# Editing an antibody Fv against TabA

The target is the bacterial toxin-antitoxin biofilm protein TabA: MNITSLKTKFPKVYKLIAETDVKALLNGRHDLHDGAYVNVETYITQKRTERRFEAHKKFVDVQMILSGTEIIIVRPVEELKNTVSTPYCADKDIEFYTAPNGGKEHLLKENDALVLFPNEAHMPCVAVEAPQQVHKAVFKLPIEFFA

The starting Fv, numbered sequentially along each chain: VH: QVQLQQSGADLVRPGASVKLSCTASGFNYTNIVRHWVKQRPEQGLEWIGRIRPLSGITKYAPKFQDKATLTADTSSNTAYLQLSSLTSEDTAVYYCGRMFGGGSWGQGTTLTVSS VL: DIVMTQSQKLMSTSVGDRVSITCKASQIVDIDVAWYQQKPGQSPKPLIYLAKNRDTGVPDRFTGSGSGTDFTLTINNVQSDDLADYFCLQEYSSSYTFGAGTKLELK

Backbone model:
Amino acid sequence: MNITSLKTKFPKVYKLIAETDVKALLNGRHDLHDGAYVNVETYITQKRTERRFEAHKKFVDVQMILSGTEIIIVRPVEELKNTVSTPYCADKDIEFYTAPNGGKEHLLKENDALVLFPNEAHMPCVAVEAPQQVHKAVFKLPIEFFA
Amino acid sequence: QVQLQQSGADLVRPGASVKLSCTASGFNYTNIVRHWVKQRPEQGLEWIGRIRPLSGITKYAPKFQDKATLTADTSSNTAYLQLSSLTSEDTAVYYCGRMFGGGSWGQGTTLTVSS
Amino acid sequence: DIVMTQSQKLMSTSVGDRVSITCKASQIVDIDVAWYQQKPGQSPKPLIYLAKNRDTGVPDRFTGSGSGTDFTLTINNVQSDDLADYFCLQEYSSSYTFGAGTKLELK
């Protein structure tokens, strides 16, 4: 979805993004107000076969494309229970799954965002047609933001 | 938590310029958009504009386009409002803040323009 | 410019009352309206963002409603600490505009 469309569904997220100078942030972690933070990353997208699904337990992801284009594939964590390839790491708040097929593809371009809850496993960084550079902000929001 | 400290009261002559400051502390200020608001008793609150302090990108209300200049210095965590060609209509309290979240607004700076 | 009209400049009330402060935009502003409280000698305090969402630390007795052009701030069970000026603000256009304010005072 476009960032503007967050206004009605996730108004706190929209305001946090609107009041943050996101596009000028350097790569790395930046702490935000109310226990949220944002990770800014730059990478080259890869083929689906080179990516894994991942999920988080402590934070909700808002993945916002700053430049470039990528596909993020999403499916319920429940469907991946028997495909765990890297068990949950509490320090990094991440679990990885190896599943070759399935999921809903989301094409994201500059100023698009995708909200990913703990029950939604996602495969980020997937190339559209060919590898390309992507600059992305990943907001990590306490689950309490959504209560 | 964000704390915004604004510069002290100022008395200036008509025709002069002044530069008001707004310093952030308490966490990473590079993610705080700074808004500036003017308040005169008879005219209430007026939005002057905003600055994205890391990128330097600004927006202004049309009334203030030729009156106000917003800048930021990331090394000192400070945003600035410069007002030019001062007149008695510029006598007001000026607030710096963000439009969202606790601890959002500075204490205000009283500017008096008097001949 | 979008004009935000608060038709009542002054409202008298009593502790425990329910008060509704209105704000009308001169054109559609979607839900992009905020409400601010200001007490004498103090900076504005944010209350409501995006028409109906309470900011951090704002008591539940403050509620916002509306969309499009007509917006309302409702204060249930008014307390003496709620006696202040209240301003609406539109954030829809590239140039934000405040209403002229509504002063809430004790009868």

All structures and outcomes here are model predictions, not experimental results.

## VH L54F + VH M99Y

Q: VH L54 rests against target A24 and L25 and makes a backbone hydrogen bond to D21, while VH M99 grazes target K15 and E19. What if both become aromatic?

A: The modelled interface deteriorates sharply, and the starting design remains the current lead. No reliable pose emerges, so crowding by the rings is only a guess.

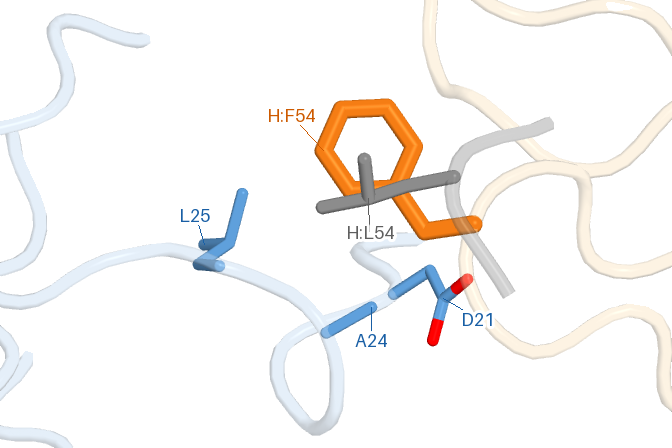
VH L54F near target D21, A24 and L25, with the old side chain gray, the new one orange and target residues blue. Only one of the repeated predictions is pictured each time, with dashes for its possible hydrogen bonds; only those that persist from model to model count as bonds in the text.

## VH N31P

Q: VH N31, in CDR-H1, only brushes target E19, T20, D21, D31 and L32. What does proline do here?

A: It is predicted to improve binding and joins the current lead. VH P31 nestles against target T20 and L25 and forms a backbone-to-backbone hydrogen bond with D21. Its compact, nonpolar ring probably fits this patch while steadying the loop.

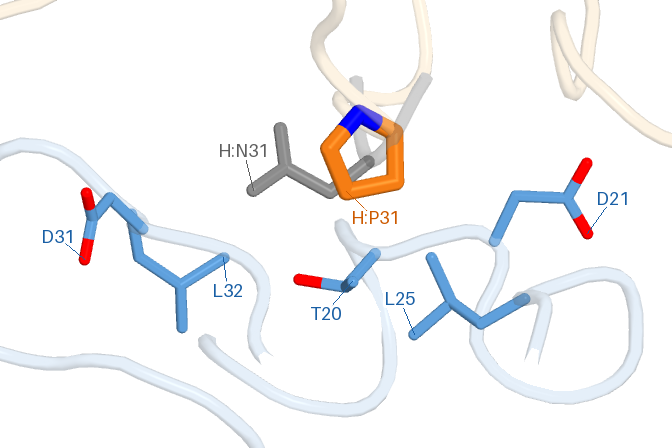
VH N31P with target T20, D21, L25, D31 and L32.

## VH Y29F + VH R52I + VL Y49N

Q: VH Y29 has no lasting contact, VH R52 leans on target D21, and VL Y49 covers target P11, K12 and K15. How does replacing them fare?

A: The step is predicted to impair binding severely and is dropped. With no dependable pose, the cause is unclear, though losing a positive charge near target D21 or a ring against the helix could matter.

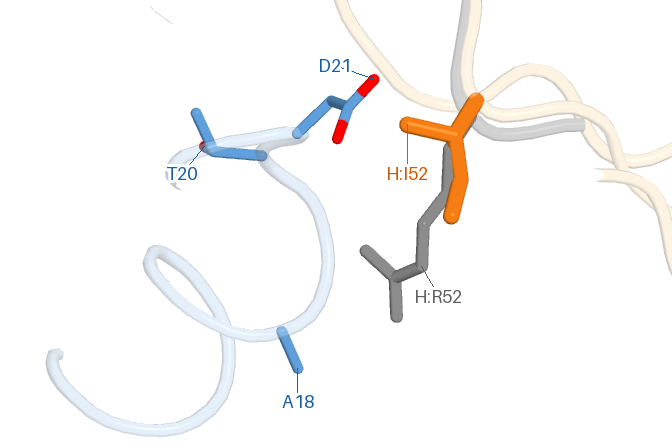
VH R52I with target A18, T20 and D21.

## VH R52N + VL I31M + VL N53Q

Q: VH R52 touches target D21, VL I31 touches target K7, and VL N53 touches target P11. What follows from changing their reach?

A: The modelled interface deteriorates greatly, so the current lead stands. VH N52 only skims the target, VL M31 moves to target T8, and VL Q53 stays on target P11. VH T30 and P31 pick up target L32, but VH P31 leaves target T20, and both VH P31 and L54 lose their backbone bonds to target D21. That disruption may explain the decline.

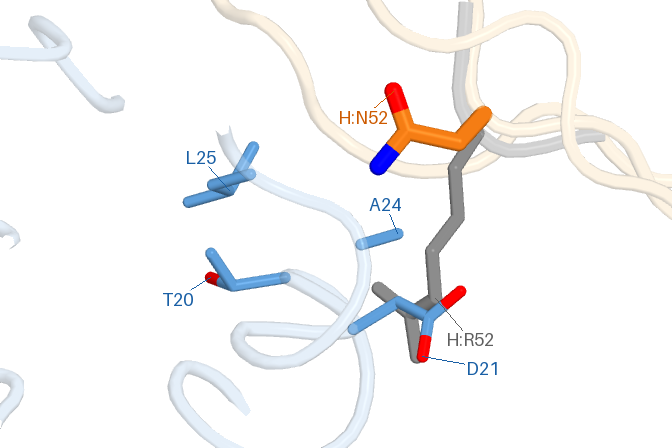
VH R52N with target T20, D21, A24 and L25.

## VH Y29E + VH F100L + VL Y49N

Q: VH Y29 lacks a steady partner, VH F100 lies against target K12 and K15, and VL Y49 spans target P11, K12 and K15. What if these rings go?

A: Their removal is predicted to impair binding and is not kept. VH E29 hydrogen-bonds to target H33 and VH L100 meets target K15 and E19, but VL N49 hardly reaches target P11 and K15. Thinner cover of the helix plausibly outweighs the new bond.

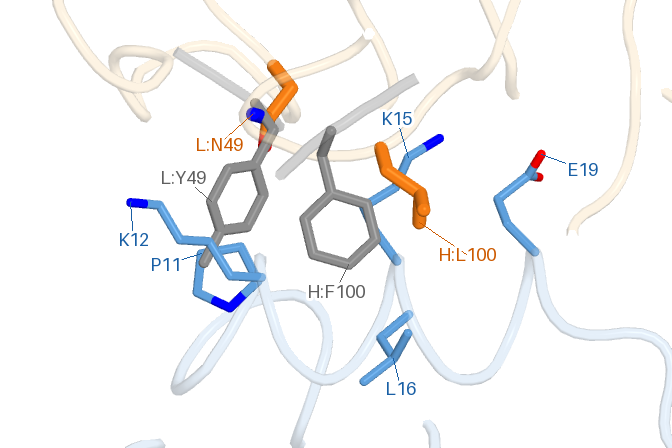
VH F100L + VL Y49N with target P11, K12, K15, L16 and E19.

## VH L54M + VH F100T

Q: VH L54 engages target D21, A24 and L25, and VH F100 contacts target K12 and K15. How do methionine and threonine compare?

A: The modelled interface deteriorates, and neither edit stays. VH M54 preserves the leucine's contacts and adds packing against target D21, whereas VH T100 retains only target K15. The smaller threonine may be responsible, but this step does not isolate it.

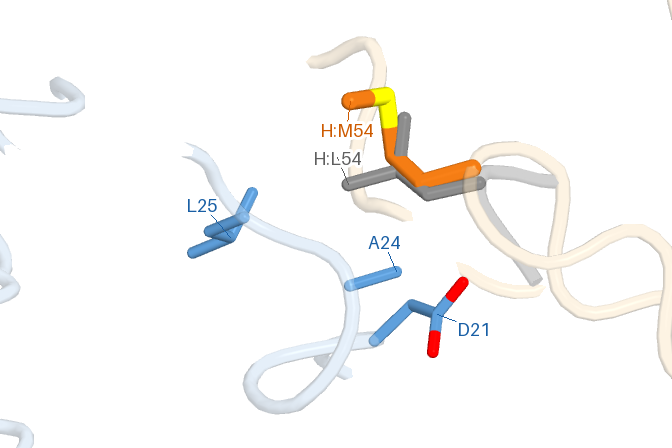
VH L54M with target D21, A24 and L25.

## VH F100P + VL Y49D

Q: VH F100 and VL Y49 both lie along target K12 and K15, and the tyrosine also meets target P11. What happens with proline and aspartate?

A: The pair is predicted to impair binding greatly and is set aside. VL D49 forms a salt bridge with target K15, which VH P100 scarcely touches. Target E19 gains a salt bridge to VH R98 but loses its hydrogen bond to VH H35. Charge pairing seems a poor substitute for the lost packing.

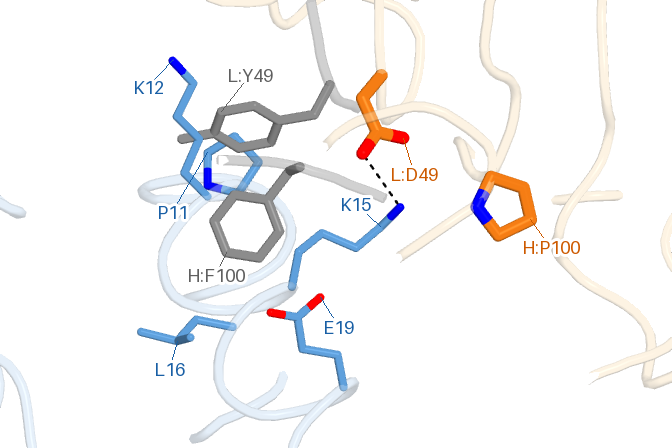
VH F100P + VL Y49D with target P11, K12, K15, L16 and E19.

## VH P31Y + VH G101V

Q: VH P31 engages target T20, D21 and L25, while VH G101 in CDR-H3 has no stable contact. What do larger side chains bring?

A: The modelled interface improves, and both edits enter the current lead. VH Y31 keeps target D21 and L25, trades T20 for H30 and L32, and hydrogen-bonds to the target D31 backbone. VH V101 settles against target K12 and K15 with a backbone bond to H33, while VH F100 shifts from target K15 to H33. Valine may suit the lysines' nonpolar stems, though either edit could drive the gain.

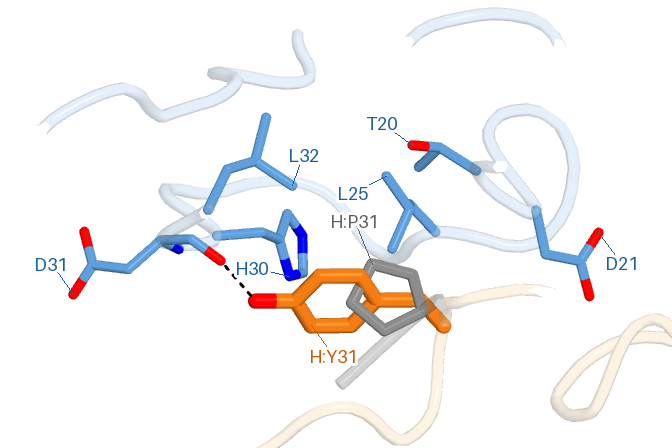
VH P31Y with target T20, D21, L25, H30, D31 and L32.

## VH V101P + VL D32A

Q: VH V101 contacts target K12, K15 and H33, and VL D32 forms a salt bridge with target K7. What comes of proline and alanine?

A: The modelled interface deteriorates badly, leaving the current lead in place. No trustworthy pose is found. Proline lacks a backbone hydrogen-bond donor and alanine cannot pair with lysine, so either might contribute.

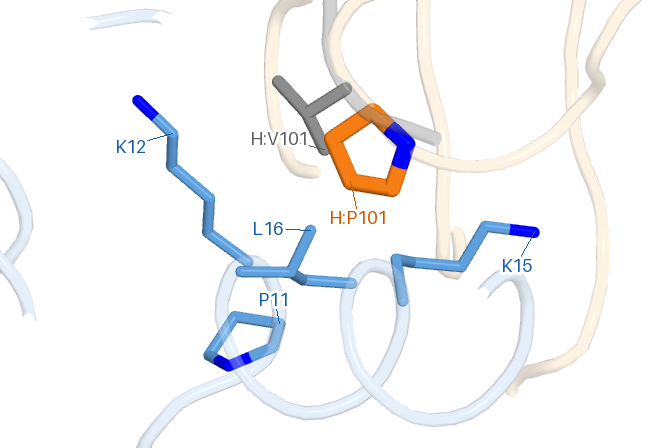
VH V101P with target P11, K12, K15 and L16.

## VH Y29S + VH Y31P + VL Y96H

Q: VH Y29 grazes target H33, VL Y96 grazes target E19, and VH Y31 reaches target D21, L25, H30, D31 and L32. What if these tyrosines are replaced?

A: The combination is predicted to improve binding and becomes the current lead. VH P31 regains target T20 and holds D21 and L25, while VH S29 and VL H96 make no steady contact. Proline may fit better than tyrosine, but its share cannot be separated from the other edits.

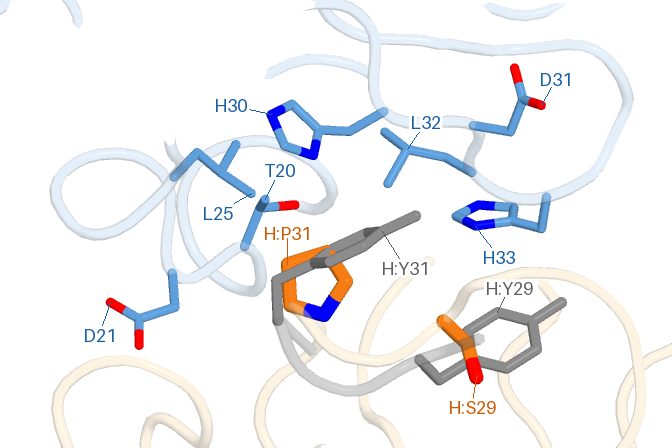
VH Y29S + VH Y31P with target T20, D21, L25, H30, D31, L32 and H33.

## VH V33A + VH F100E

Q: VH V33 packs against target E19 and bonds to its backbone, and VH F100 now touches target E19 and H33. How do alanine and glutamate fare?

A: Predicted binding is about the same, so the current lead stays. VH A33 keeps the backbone bond, VH E100 contacts target L16, E19 and H33, and VH R98 hydrogen-bonds to target H33. These gains may offset the packing that VH positions 33 and 35 lose on target E19.

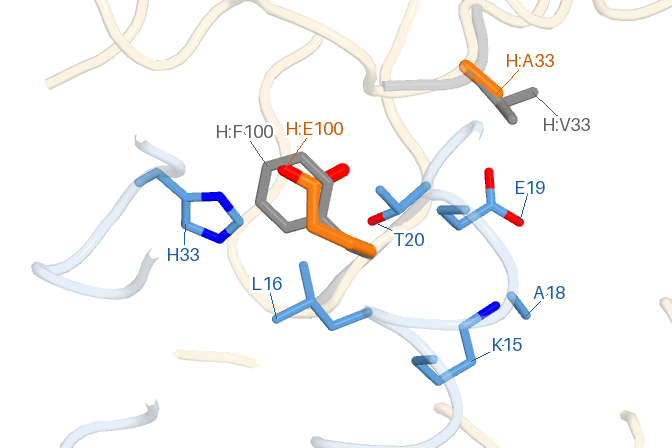
VH V33A + VH F100E with target K15, L16, A18, E19, T20 and H33.

## VH I57D + VH F100E

Q: VH I57 has no regular partner, and VH F100 rests on target E19 and H33. What if both turn acidic?

A: The modelled interface holds level, and neither edit is adopted. VH D57 stays unengaged and VH E100 keeps the ring's partners, though VH H35 loses packing against target E19. In this background, VH position 100 apparently need not be aromatic.

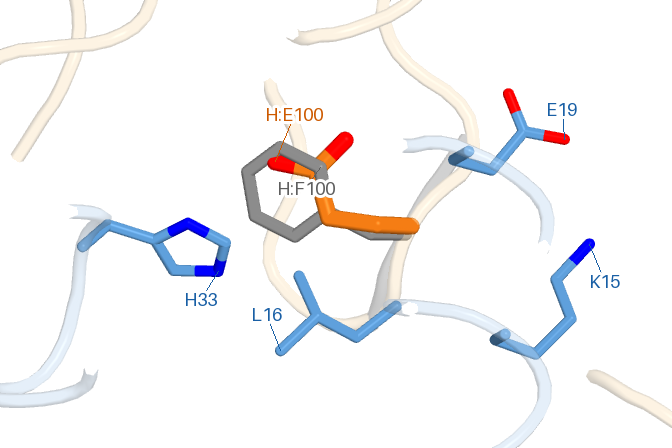
VH F100E with target K15, L16, E19 and H33.

## VL K52S

Q: VL K52, in CDR-L2, makes no persistent target contact. Does serine change anything?

A: Predicted binding hardly moves, and the current lead is retained. VH F27 gains contact with target L32, but VL S52 remains unengaged, which probably explains the tolerance.

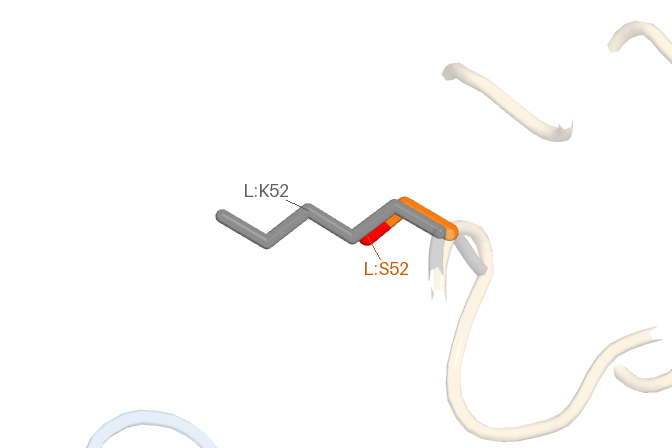
VL K52S, with no target residue close enough to draw.

## VH P31H

Q: VH P31 sits against target T20 and L25 and bonds to the D21 backbone. How does histidine compare?

A: It is predicted to impair binding, so proline stays. VH H31 keeps target D21 and L25 and adds L32 and a bond to the D31 backbone, but loses T20. Tyrosine also misses target T20, suggesting that proline's packing there, or its rigidity, matters more than reach.

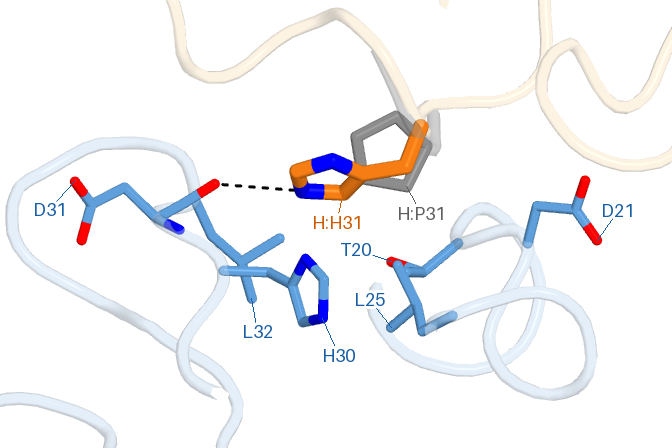
VH P31H with target T20, D21, L25, H30, D31 and L32.

## VH P31N + VH V101E

Q: VH P31 covers target T20 and L25, and VH V101 covers target K12 and K15. What do polar replacements do?

A: The modelled interface deteriorates steeply, and both are discarded. VH N31 retains only the backbone bond to target D21, and VH E101 finds no steady partner despite the nearby lysines. VH I32, H35 and L54 also lose packing, so the cost probably lies in a looser fit.

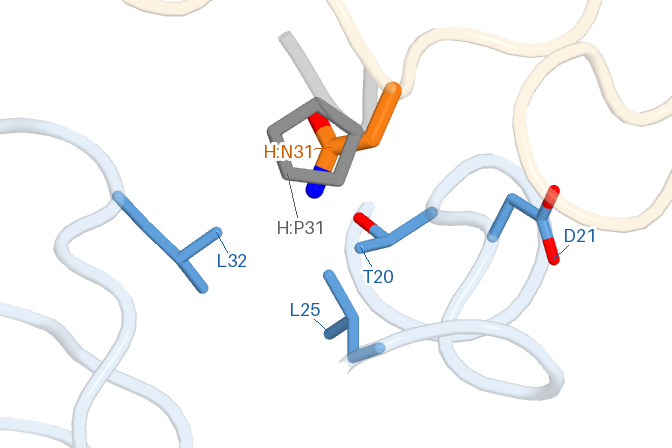
VH P31N with target T20, D21, L25 and L32.

## VH P53R

Q: VH P53, in CDR-H2, lightly touches target D21. What does arginine do beside this acid?

A: It is predicted to impair binding strongly and is not carried forward. VH R53 forms no salt bridge and still only grazes target D21, while VH I32 loses target T20 and VH L54 loses target A24. Proline likely shapes the loop for its neighbors.

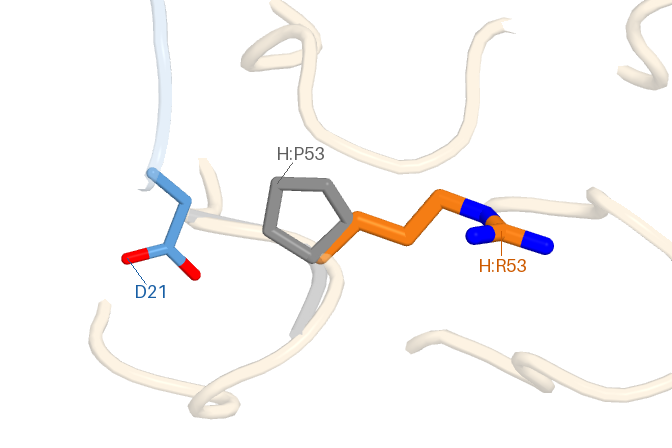
VH P53R with target D21.

## What TabA wants from a binder

The best design carries VH Y29S + VH N31P + VH G101V + VL Y96H. Its interface is confidently modelled, and it is predicted to bind far better than the start.

Its sequence: VH: QVQLQQSGADLVRPGASVKLSCTASGFNSTPIVRHWVKQRPEQGLEWIGRIRPLSGITKYAPKFQDKATLTADTSSNTAYLQLSSLTSEDTAVYYCGRMFVGGSWGQGTTLTVSS VL: DIVMTQSQKLMSTSVGDRVSITCKASQIVDIDVAWYQQKPGQSPKPLIYLAKNRDTGVPDRFTGSGSGTDFTLTINNVQSDDLADYFCLQEYSSSHTFGAGTKLELK

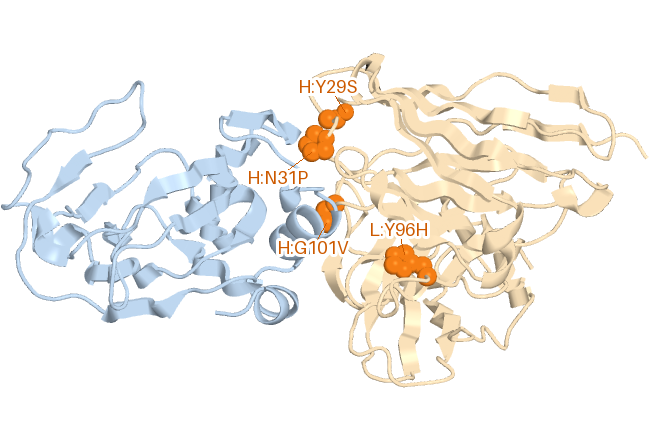
The final complex, with the target pale blue, the binder pale orange and side chains that differ from the start as orange spheres.

Around target E19 to L25, the predictions favor close packing and hydrogen bonds. Proline at VH 31 has the clearest support. VH V33 and H35 bond to target E19, while VH R52, L54 and S55 gather around target D21, probably positioned by VH P53.

Along target P11, K12 and K15, they favor nonpolar or aromatic cover from VH V101, VL Y49 and VL L50. Acidic side chains complete the fit, with VL D30 and D32 pairing with target K7 and VL E91 with target K15.

The predictions tolerate serine at VL 52 and, in the final background, glutamate at VH 100. They disfavor VH P31H and VH P53R. On the weaker evidence of combined edits, they also disfavor replacing VH R52, VH L54 or VL D32, or exchanging the packing of VL Y49 or VH V101 for polar side chains, even where the charges look complementary.